# Side-chain variation in a minibinder against adenosylcobinamide kinase

The target was adenosylcobinamide kinase from Bacillales, an enzyme of cobalamin biosynthesis. The site combined aromatic and aliphatic side chains from its helices with a rim of loops bearing both hydrophobic and charged residues.

Target sequence: MVRGTLTFISGGVRSGKTGFAEEWLMNQSCSRLIYLATGVANDSEMEQRIKRHQQDRKDYKNNWLTIEQPRQIEEVLPSIQPGDGVLIDCITTWLANELYEGWAMDDPCFKRENCMHEKERRFHETISSLLKNGTTVVVISNEVLDEPISKIPDVVIYQQWLGMLHQWLVKESDYAYELTYGLAKKWK

Starting sequence of the 67-residue binder: NYEKIRKLLNEVEDILEKHPEKRERIDEDDLRRAQEILDAAGGKDLPDPEEAFVAYVIIFLLIIQVR

Backbone model:
Amino acid sequence: MVRGTLTFISGGVRSGKTGFAEEWLMNQSCSRLIYLATGVANDSEMEQRIKRHQQDRKDYKNNWLTIEQPRQIEEVLPSIQPGDGVLIDCITTWLANELYEGWAMDDPCFKRENCMHEKERRFHETISSLLKNGTTVVVISNEVLDEPISKIPDVVIYQQWLGMLHQWLVKESDYAYELTYGLAKKWK
Amino acid sequence: NYEKIRKLLNEVEDILEKHPEKRERIDEDDLRRAQEILDAAGGKDLPDPEEAFVAYVIIFLLIIQVR
């Protein structure tokens, strides 16, 4: 079995990173393409994403399968097969969803002992499992804040976890790109 | 819950007022949606925990985009 590849793509909201990632995967010889949406669900955003994937896709022979998974991405493993291409869009939102799980009950994950370390472990194991099983994986992230210090404790915690996650993704990736206003710069 | 979310939204609005160029970093629909959720709540805790969570995460992501 040929080991899969990991590609890490970062950029701002209007950088074109999602379109770049989709084109990247469509140019790989993947048997099936999976769009793993981690975005926070709201009526307008979800309807627009579904419509965009159905109407604006350029290839009818490579229909994307959309899986909505805001948290616990390990749950998608049974649905993924060798030769699949998986686009995780995006890790920035996924991290927020996981860190603040339980927030409405004043018991967010980051306050509970070992909660985030276990979620981090499961994320790492999920990516590693996909690669071992011959899956082409692309992970999208938004740019990190330019300002180093925030007065809001929740933001500080998020920045720390995001930084560790980015370091791991860059280390494990085979390719890494930064997009700025539609221009891709290859770092690896 | 409401007060914590309102404080974060106020921070986003203050940053955008002082630095209007940062509006290009955000999705304006997200900002408008967050404002609508909090305005409808009228100073009370949001009755649906899922809606409160969604509002919090949206506003939190706006914060990290503008800072």
């Amino acid at each position: 079995m040929v080991r899969g590849t990991l590609t890490f793509i970062s950029g701002g909201v209007r950088s074109g990173k999602t379109g770049f990632a989709e084109e990247w995967l469509m140019n790989q010889s993947c048997s099936r393409l999976i769009y793993l949406a981690t975005g926070v669900a709201n009526d307008s955003e979800m309807e627009q994403r579904i419509k965009r994937h159905q109407q604006d896709r350029k290839d009818y022979k490579n229909n994307w399968l959309t899986i909505e998974q805001p948290r616990q991405i390990e749950e998608v493993l049974p649905s993924i097969q060798p030769g699949d291409g998986v686009l995780i869009d995006c890790i920035t939102t996924w991290l927020a969803n996981e860190l603040y799980e339980g927030w409405a009950m004043d018991d967010p994950c980051f306050k509970r002992e070992n909660c985030m370390h276990e979620k981090e472990r499961r994320f790492h194991e999920t990516i590693s499992s996909l690669l071992k099983n011959g899956t082409t994986v692309v992970v999208i992230s938004n740019e990190v804040l330019d300002e180093p210090i925030s007065k809001i404790p929740d933001v500080v915690i998020y920045q720390q976890w995001l930084g560790m996650l980015h370091q791991w993704l860059v280390k494990e990736s085979d390719y890494a790109y930064e997009l700025t206003y539609g221009l891709a710069k290859k770092w690896k | 819950n409401y007060e914590k979310i309102r404080k974060l939204l106020n921070e986003v609005e203050d940053i955008l007022e002082k630095h209007p160029e940062k509006r290009e970093r955000i999705d304006e629909d997200d900002l408008r949606r967050a404002q609508e959720i909090l305005d409808a709540a009228g100073g009370k805790d949001l009755p649906d925990p899922e809606e409160a969570f969604v509002a919090y995460v949206i506003i939190f992501l706006l914060i990290i985009q503008v800072r």

All structures were computed rather than measured, and each change was judged by how a structure prediction model scored the interface.

In the starting model, the binder's fourth helix made most of the contacts, lying against target residues Thr93, Asn97, Tyr100, Trp103, Val155 and Tyr158. Its first helix also reached target Trp103, while its second approached target Arg14. Each step made one change to the parent sequence, meaning the best-ranked design up to that point.

## Step 1: F60Y

The F60Y variant ranked worse than the starting sequence. Binder Phe60, in the fourth helix, had nestled among target Tyr100, Val155 and Tyr158. The tyrosine variant could not be placed confidently, so its contacts were unknown, but an added hydroxyl may have been costly to bury in this largely nonpolar pocket.

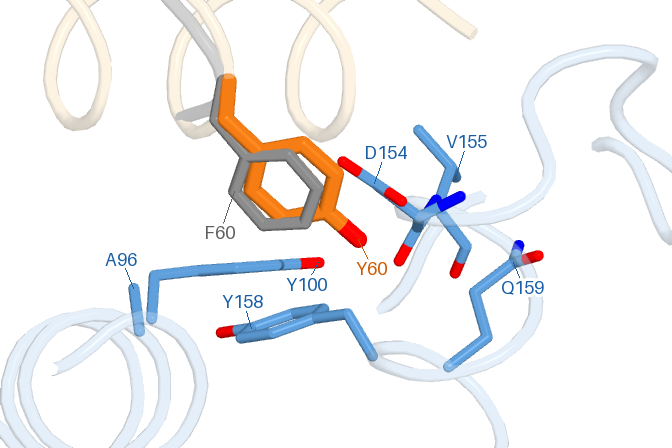
F60Y laid onto the parent's pose, with the old side chain gray, the new one orange and target residues, including Tyr100, Val155 and Tyr158, blue. In every panel, a dashed line is a polar contact in that particular model; a bond that most other predictions lack is treated as absent in the text.

## Step 2: I26Y

Predicted affinity was lower with I26Y. Ile26, in a binder loop, had only grazed target Arg14, and the variant yielded no reliable binding arrangement. So slight a contact did not explain the result, although a bulky ring might have disturbed the loop itself.

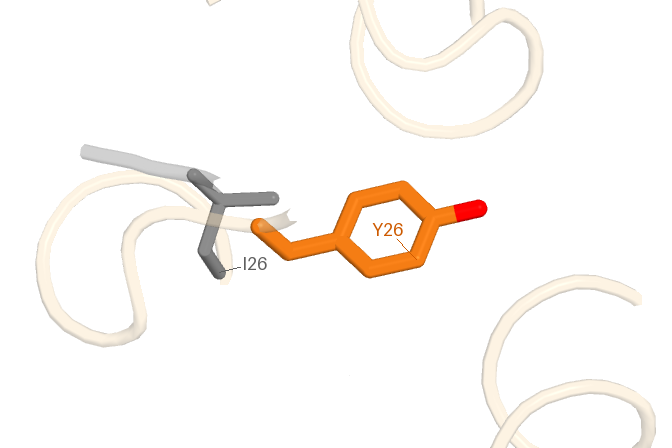
I26Y, with no target residue close enough to be drawn.

## Step 3: R25H

R25H left the ranking essentially unchanged and was not retained. In the binder's second helix, Arg25 had brushed target Val13 and Arg14, whereas histidine brushed only Val13. The long, positively charged side chain therefore appeared to contribute little.

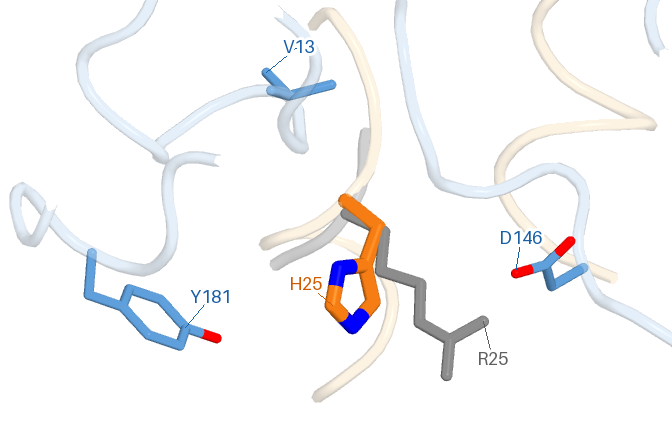
R25H near target Val13, Asp146 and Tyr181.

## Step 4: Y56F

Y56F ranked far better and became the parent sequence. Tyr56, in the binder's fourth helix, had rested against target Tyr100 and Trp103 while hydrogen bonding to Asp154. Phenylalanine kept both aromatic contacts without that bond. Along the helix, binder Phe53, Leu61 and Ile64 gained contacts with target Trp103, Ala96 and Val155, respectively, while binder Val57 lost target Val40.

Removing the hydroxyl plausibly let the helix settle more snugly. An interfacial hydrogen bond replaces bonds to water, so it need not be a net gain, especially if it constrains nearby packing.

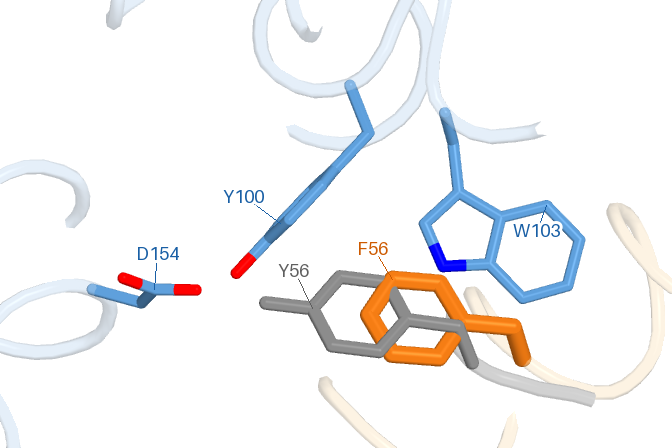
Y56F beside target Tyr100, Trp103 and Asp154.

## Step 5: R67Q

R67Q was superior by the score and was carried forward, giving Y56F+R67Q. In the parent sequence, the binder's terminal Arg67 had made only glancing contact with target Glu147, Ser150, Ile152 and Val155. Glutamine formed a hydrogen bond to Ser150, and elsewhere binder Arg23 gained a backbone hydrogen bond to target Arg14. The shorter, neutral amide seemed a better match for this target loop.

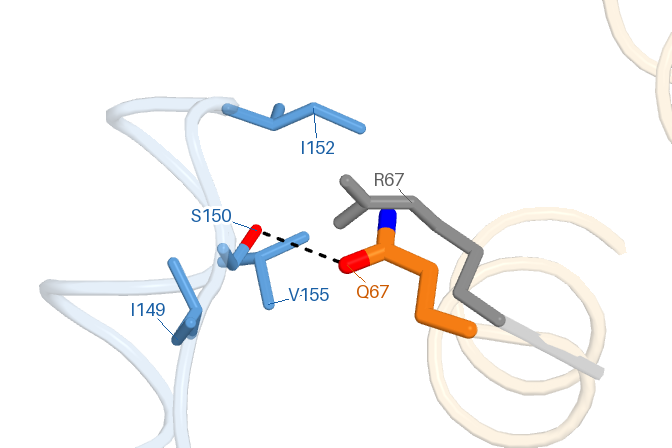
R67Q with target Ile149, Ser150, Ile152 and Val155.

## Step 6: I26R

With I26R, the design ranked far worse. Binder Ile26 had lain at the fringe of target Val13 and Arg14, and the variant's placement was too uncertain to assign contacts. Repulsion from Arg14 may have contributed, but since uncharged tyrosine was also unfavorable, isoleucine might instead have supported the shape of the binder loop.

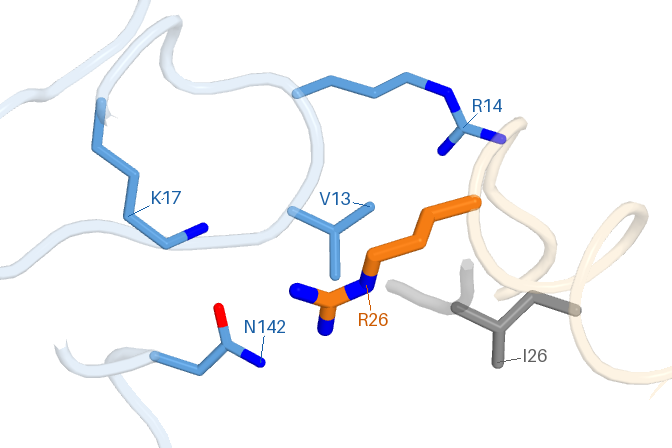
I26R superimposed on the parent's pose, near target Val13, Arg14, Lys17 and Asn142.

## Step 7: F56M

F56M lowered predicted affinity. Methionine still touched target Tyr100 and Trp103, as binder Phe56 had, but binder Ala52 and Phe53 both lost contact with Trp103. A flexible chain, though hydrophobic, apparently organized this aromatic cluster less well than a flat ring.

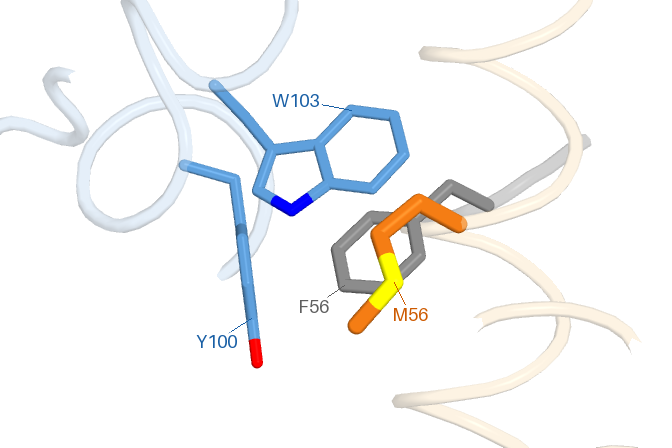
F56M against target Tyr100 and Trp103.

## Step 8: L61I

The L61I variant ranked about level with the parent sequence, which was kept. Leu61, in the binder's fourth helix, had contacted target Thr93, Ala96 and Tyr158, of which isoleucine retained only Ala96. The exact aliphatic shape thus seemed unimportant here.

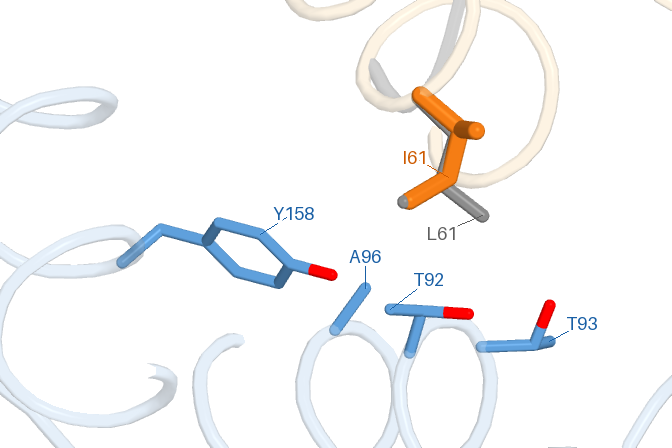
L61I among target Thr92, Thr93, Ala96 and Tyr158.

## Step 9: F56V

F56V proved far inferior by the score. Whereas binder Phe56 had bridged target Tyr100 and Trp103, valine made no persistent target contact, and the binder shifted. Binder Val57 now met Tyr100, but binder Ala52 left Trp103, and binder Arg23 and Glu24 lost their backbone hydrogen bonds to target Arg14. Valine was probably too short to anchor the helix.

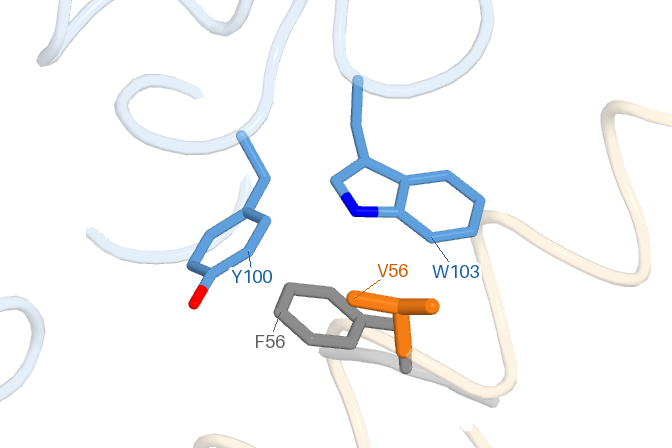
F56V with target Tyr100 and Trp103.

## Step 10: I63L

Predicted affinity was higher with I63L, and the parent sequence became Y56F+I63L+R67Q. Late in the binder's fourth helix, Ile63 had scarcely reached target Ile152, whereas leucine packed against both Ile152 and Val155. Moving the branch point farther from the backbone likely brought the methyl groups onto this nonpolar patch.

Elsewhere, binder Lys4 gained a salt bridge to target Asp106, and binder Leu61 and Gln67 reached target Thr92 and Val155, respectively. The backbone hydrogen bond from binder Arg23 to target Arg14 was lost.

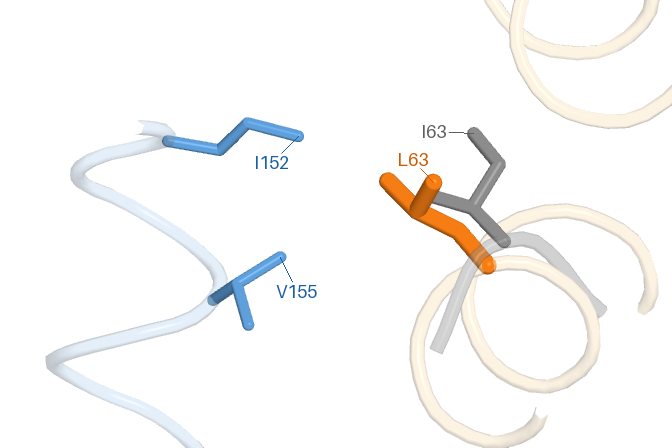
I63L beside target Ile152 and Val155.

## Step 11: Q65A

Q65A made no appreciable difference to the score and was not adopted. Gln65, near the end of the binder's fourth helix, had skimmed target Val13 and Asn142, while alanine had no consistent partner. The amide appeared dispensable.

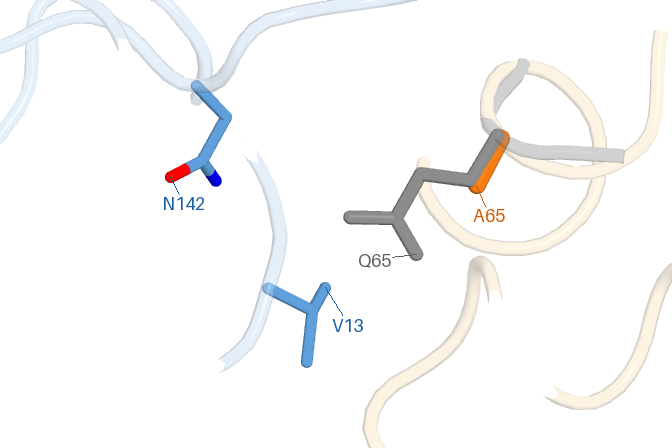
Q65A near target Val13 and Asn142.

## Step 12: V54D

V54D gave comparable predicted affinity, so the parent sequence stood. Both valine and aspartate at this position in the binder's fourth helix leaned on target Val40. Tolerance of a charge suggested that the contact remained partly open to water.

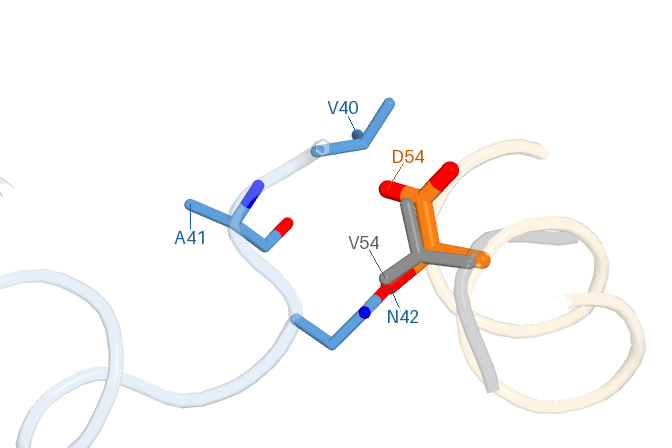
V54D alongside target Val40, Ala41 and Asn42.

## Step 13: F53Q

F53Q ranked about the same and was not carried forward. Phe53, in the binder's fourth helix, had covered target Asn97, Tyr100 and Trp103. Glutamine kept the Trp103 contact and hydrogen bonded to the Tyr100 backbone, while binder Val57 gained target Ala96 and binder Ala52 lost Trp103. The new interactions may have offset the missing ring.

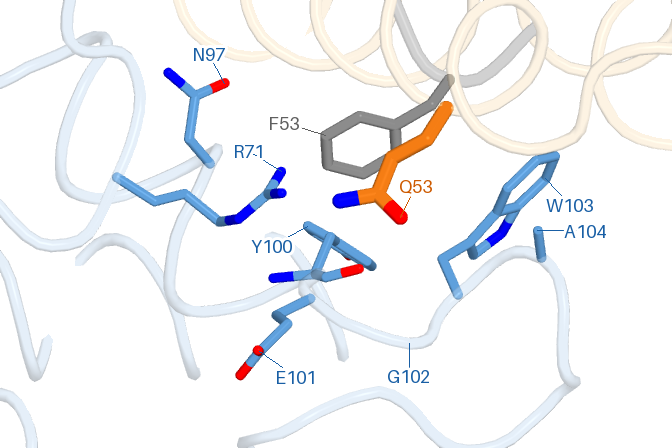
F53Q with target residues including Asn97, Tyr100 and Trp103.

## Step 14: F56V

Applied to the parent sequence that now carried Leu63, F56V again ranked far worse. Valine kept phenylalanine's contact with target Trp103 but not with Tyr100, and binder Phe53 and Leu61 lost target Trp103 and Thr92, respectively. Binder Arg33 gained a salt bridge to target Asp43, and binder Glu50 met target Asn42, but these outlying contacts apparently could not replace the central packing.

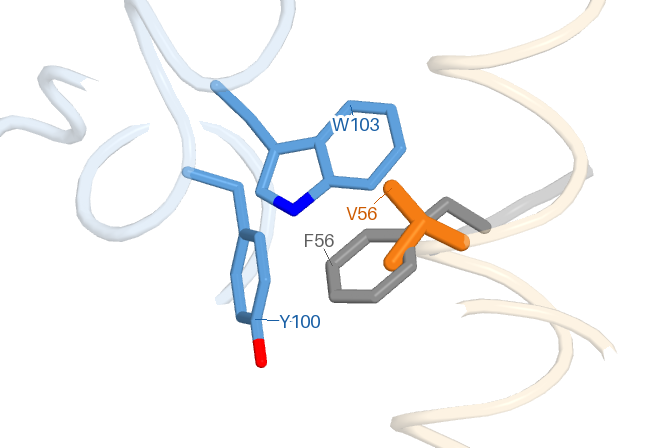
F56V in the Leu63 background, with target Tyr100 and Trp103.

## Step 15: E11R

The score was about equal after E11R, and the change was not kept. Glu11, in the binder's first helix, had lightly touched target Ile152. Arginine lay more fully against it, while binder Leu61 lost target Thr92. The sign of the charge seemed to matter little here.

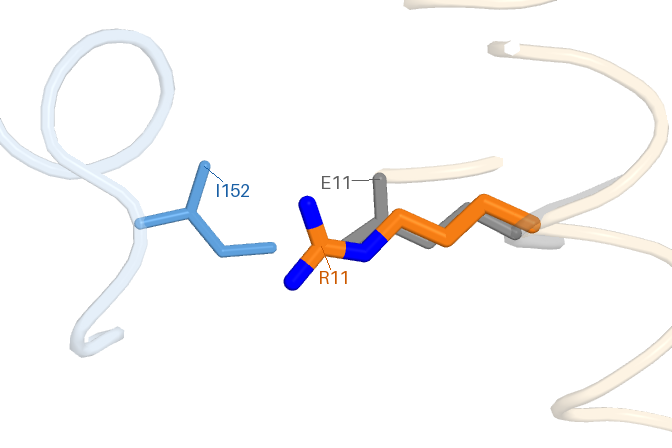
E11R next to target Ile152.

## Step 16: F56H

F56H left predicted affinity about where it was, and the parent sequence retained Phe56. Histidine preserved the contacts with target Tyr100 and Trp103, although binder Leu61 lost target Thr92. Set beside methionine and valine, this result suggested that a flat aromatic ring mattered more than hydrophobicity alone.

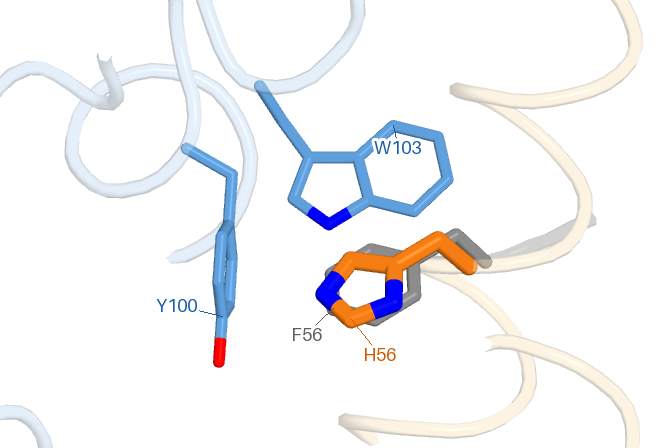
F56H against target Tyr100 and Trp103.

## Step 17: F60R

Predicted affinity was far lower with F60R. Binder Phe60 had contacted target Tyr100, Asp154, Val155 and Tyr158. Arginine kept Tyr100 and formed a salt bridge with Asp154, but gave up Val155 and Tyr158. Binder Lys4, Ile26 and Ala52 also lost their respective interactions with target Asp106, Arg14 and Trp103, while binder Arg33 reached target Ala41. The ion pair presumably could not repay the lost packing and the cost of burying a charge.

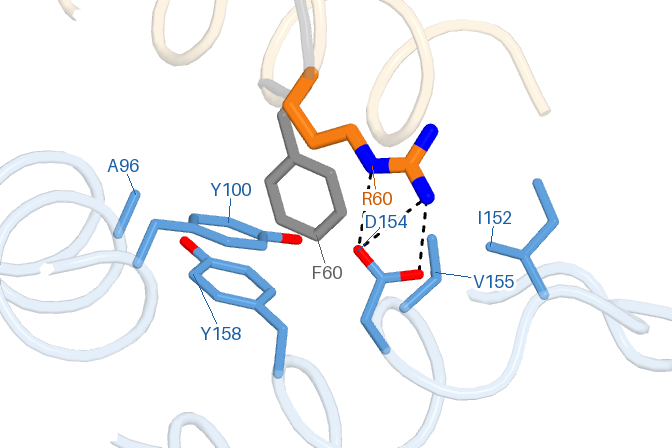
F60R among target residues including Tyr100, Asp154, Val155 and Tyr158.

## Step 18: F53I

F53I was inferior by the score. Binder Phe53 had spanned target Asn97, Tyr100 and Trp103, but isoleucine touched only Tyr100. Because glutamine had been tolerated, reaching Trp103 seemed more important here than simply being nonpolar.

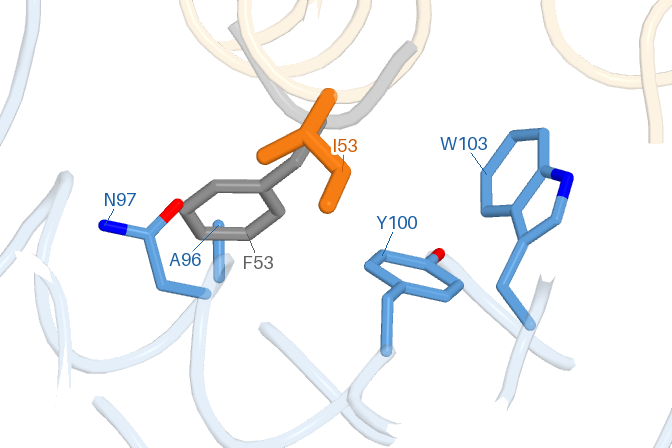
F53I with the old binder laid onto the new pose, near target Ala96, Asn97, Tyr100 and Trp103.

## What the predictions favor

The best design was Y56F+I63L+R67Q, which ranked far better than the starting sequence and had a confidently predicted interface.

Final sequence: NYEKIRKLLNEVEDILEKHPEKRERIDEDDLRRAQEILDAAGGKDLPDPEEAFVAFVIIFLLLIQVQ

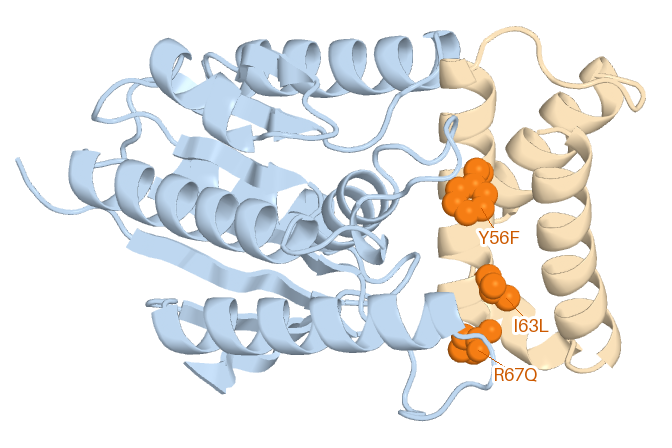
The final complex, with the target pale blue, the binder pale orange and the side chains changed by Y56F+I63L+R67Q as orange spheres.

The predictions favored a binder whose fourth helix carried the interface. Position 56 needed a flat ring against target Tyr100 and Trp103, with phenylalanine and histidine ranking alike. Position 60 favored phenylalanine against target Tyr100, Val155 and Tyr158, and position 53 accepted phenylalanine or glutamine, both of which reached target Trp103. Binder Leu63 suited target Ile152 and Val155, with binder Leu61 and Ile64 extending the nonpolar face, and binder Gln67 offered a neutral hydrogen bond partner to target Ser150.

Binder positions 11, 25, 54, 61 and 65 each tolerated the one alternative tested. The predictions argued against tyrosine, methionine or valine at 56, isoleucine at 53, and tyrosine or arginine at either 26 or 60. Near target Asp154 in particular, they favored close aromatic packing over a hydrogen bond or salt bridge obtained at its expense.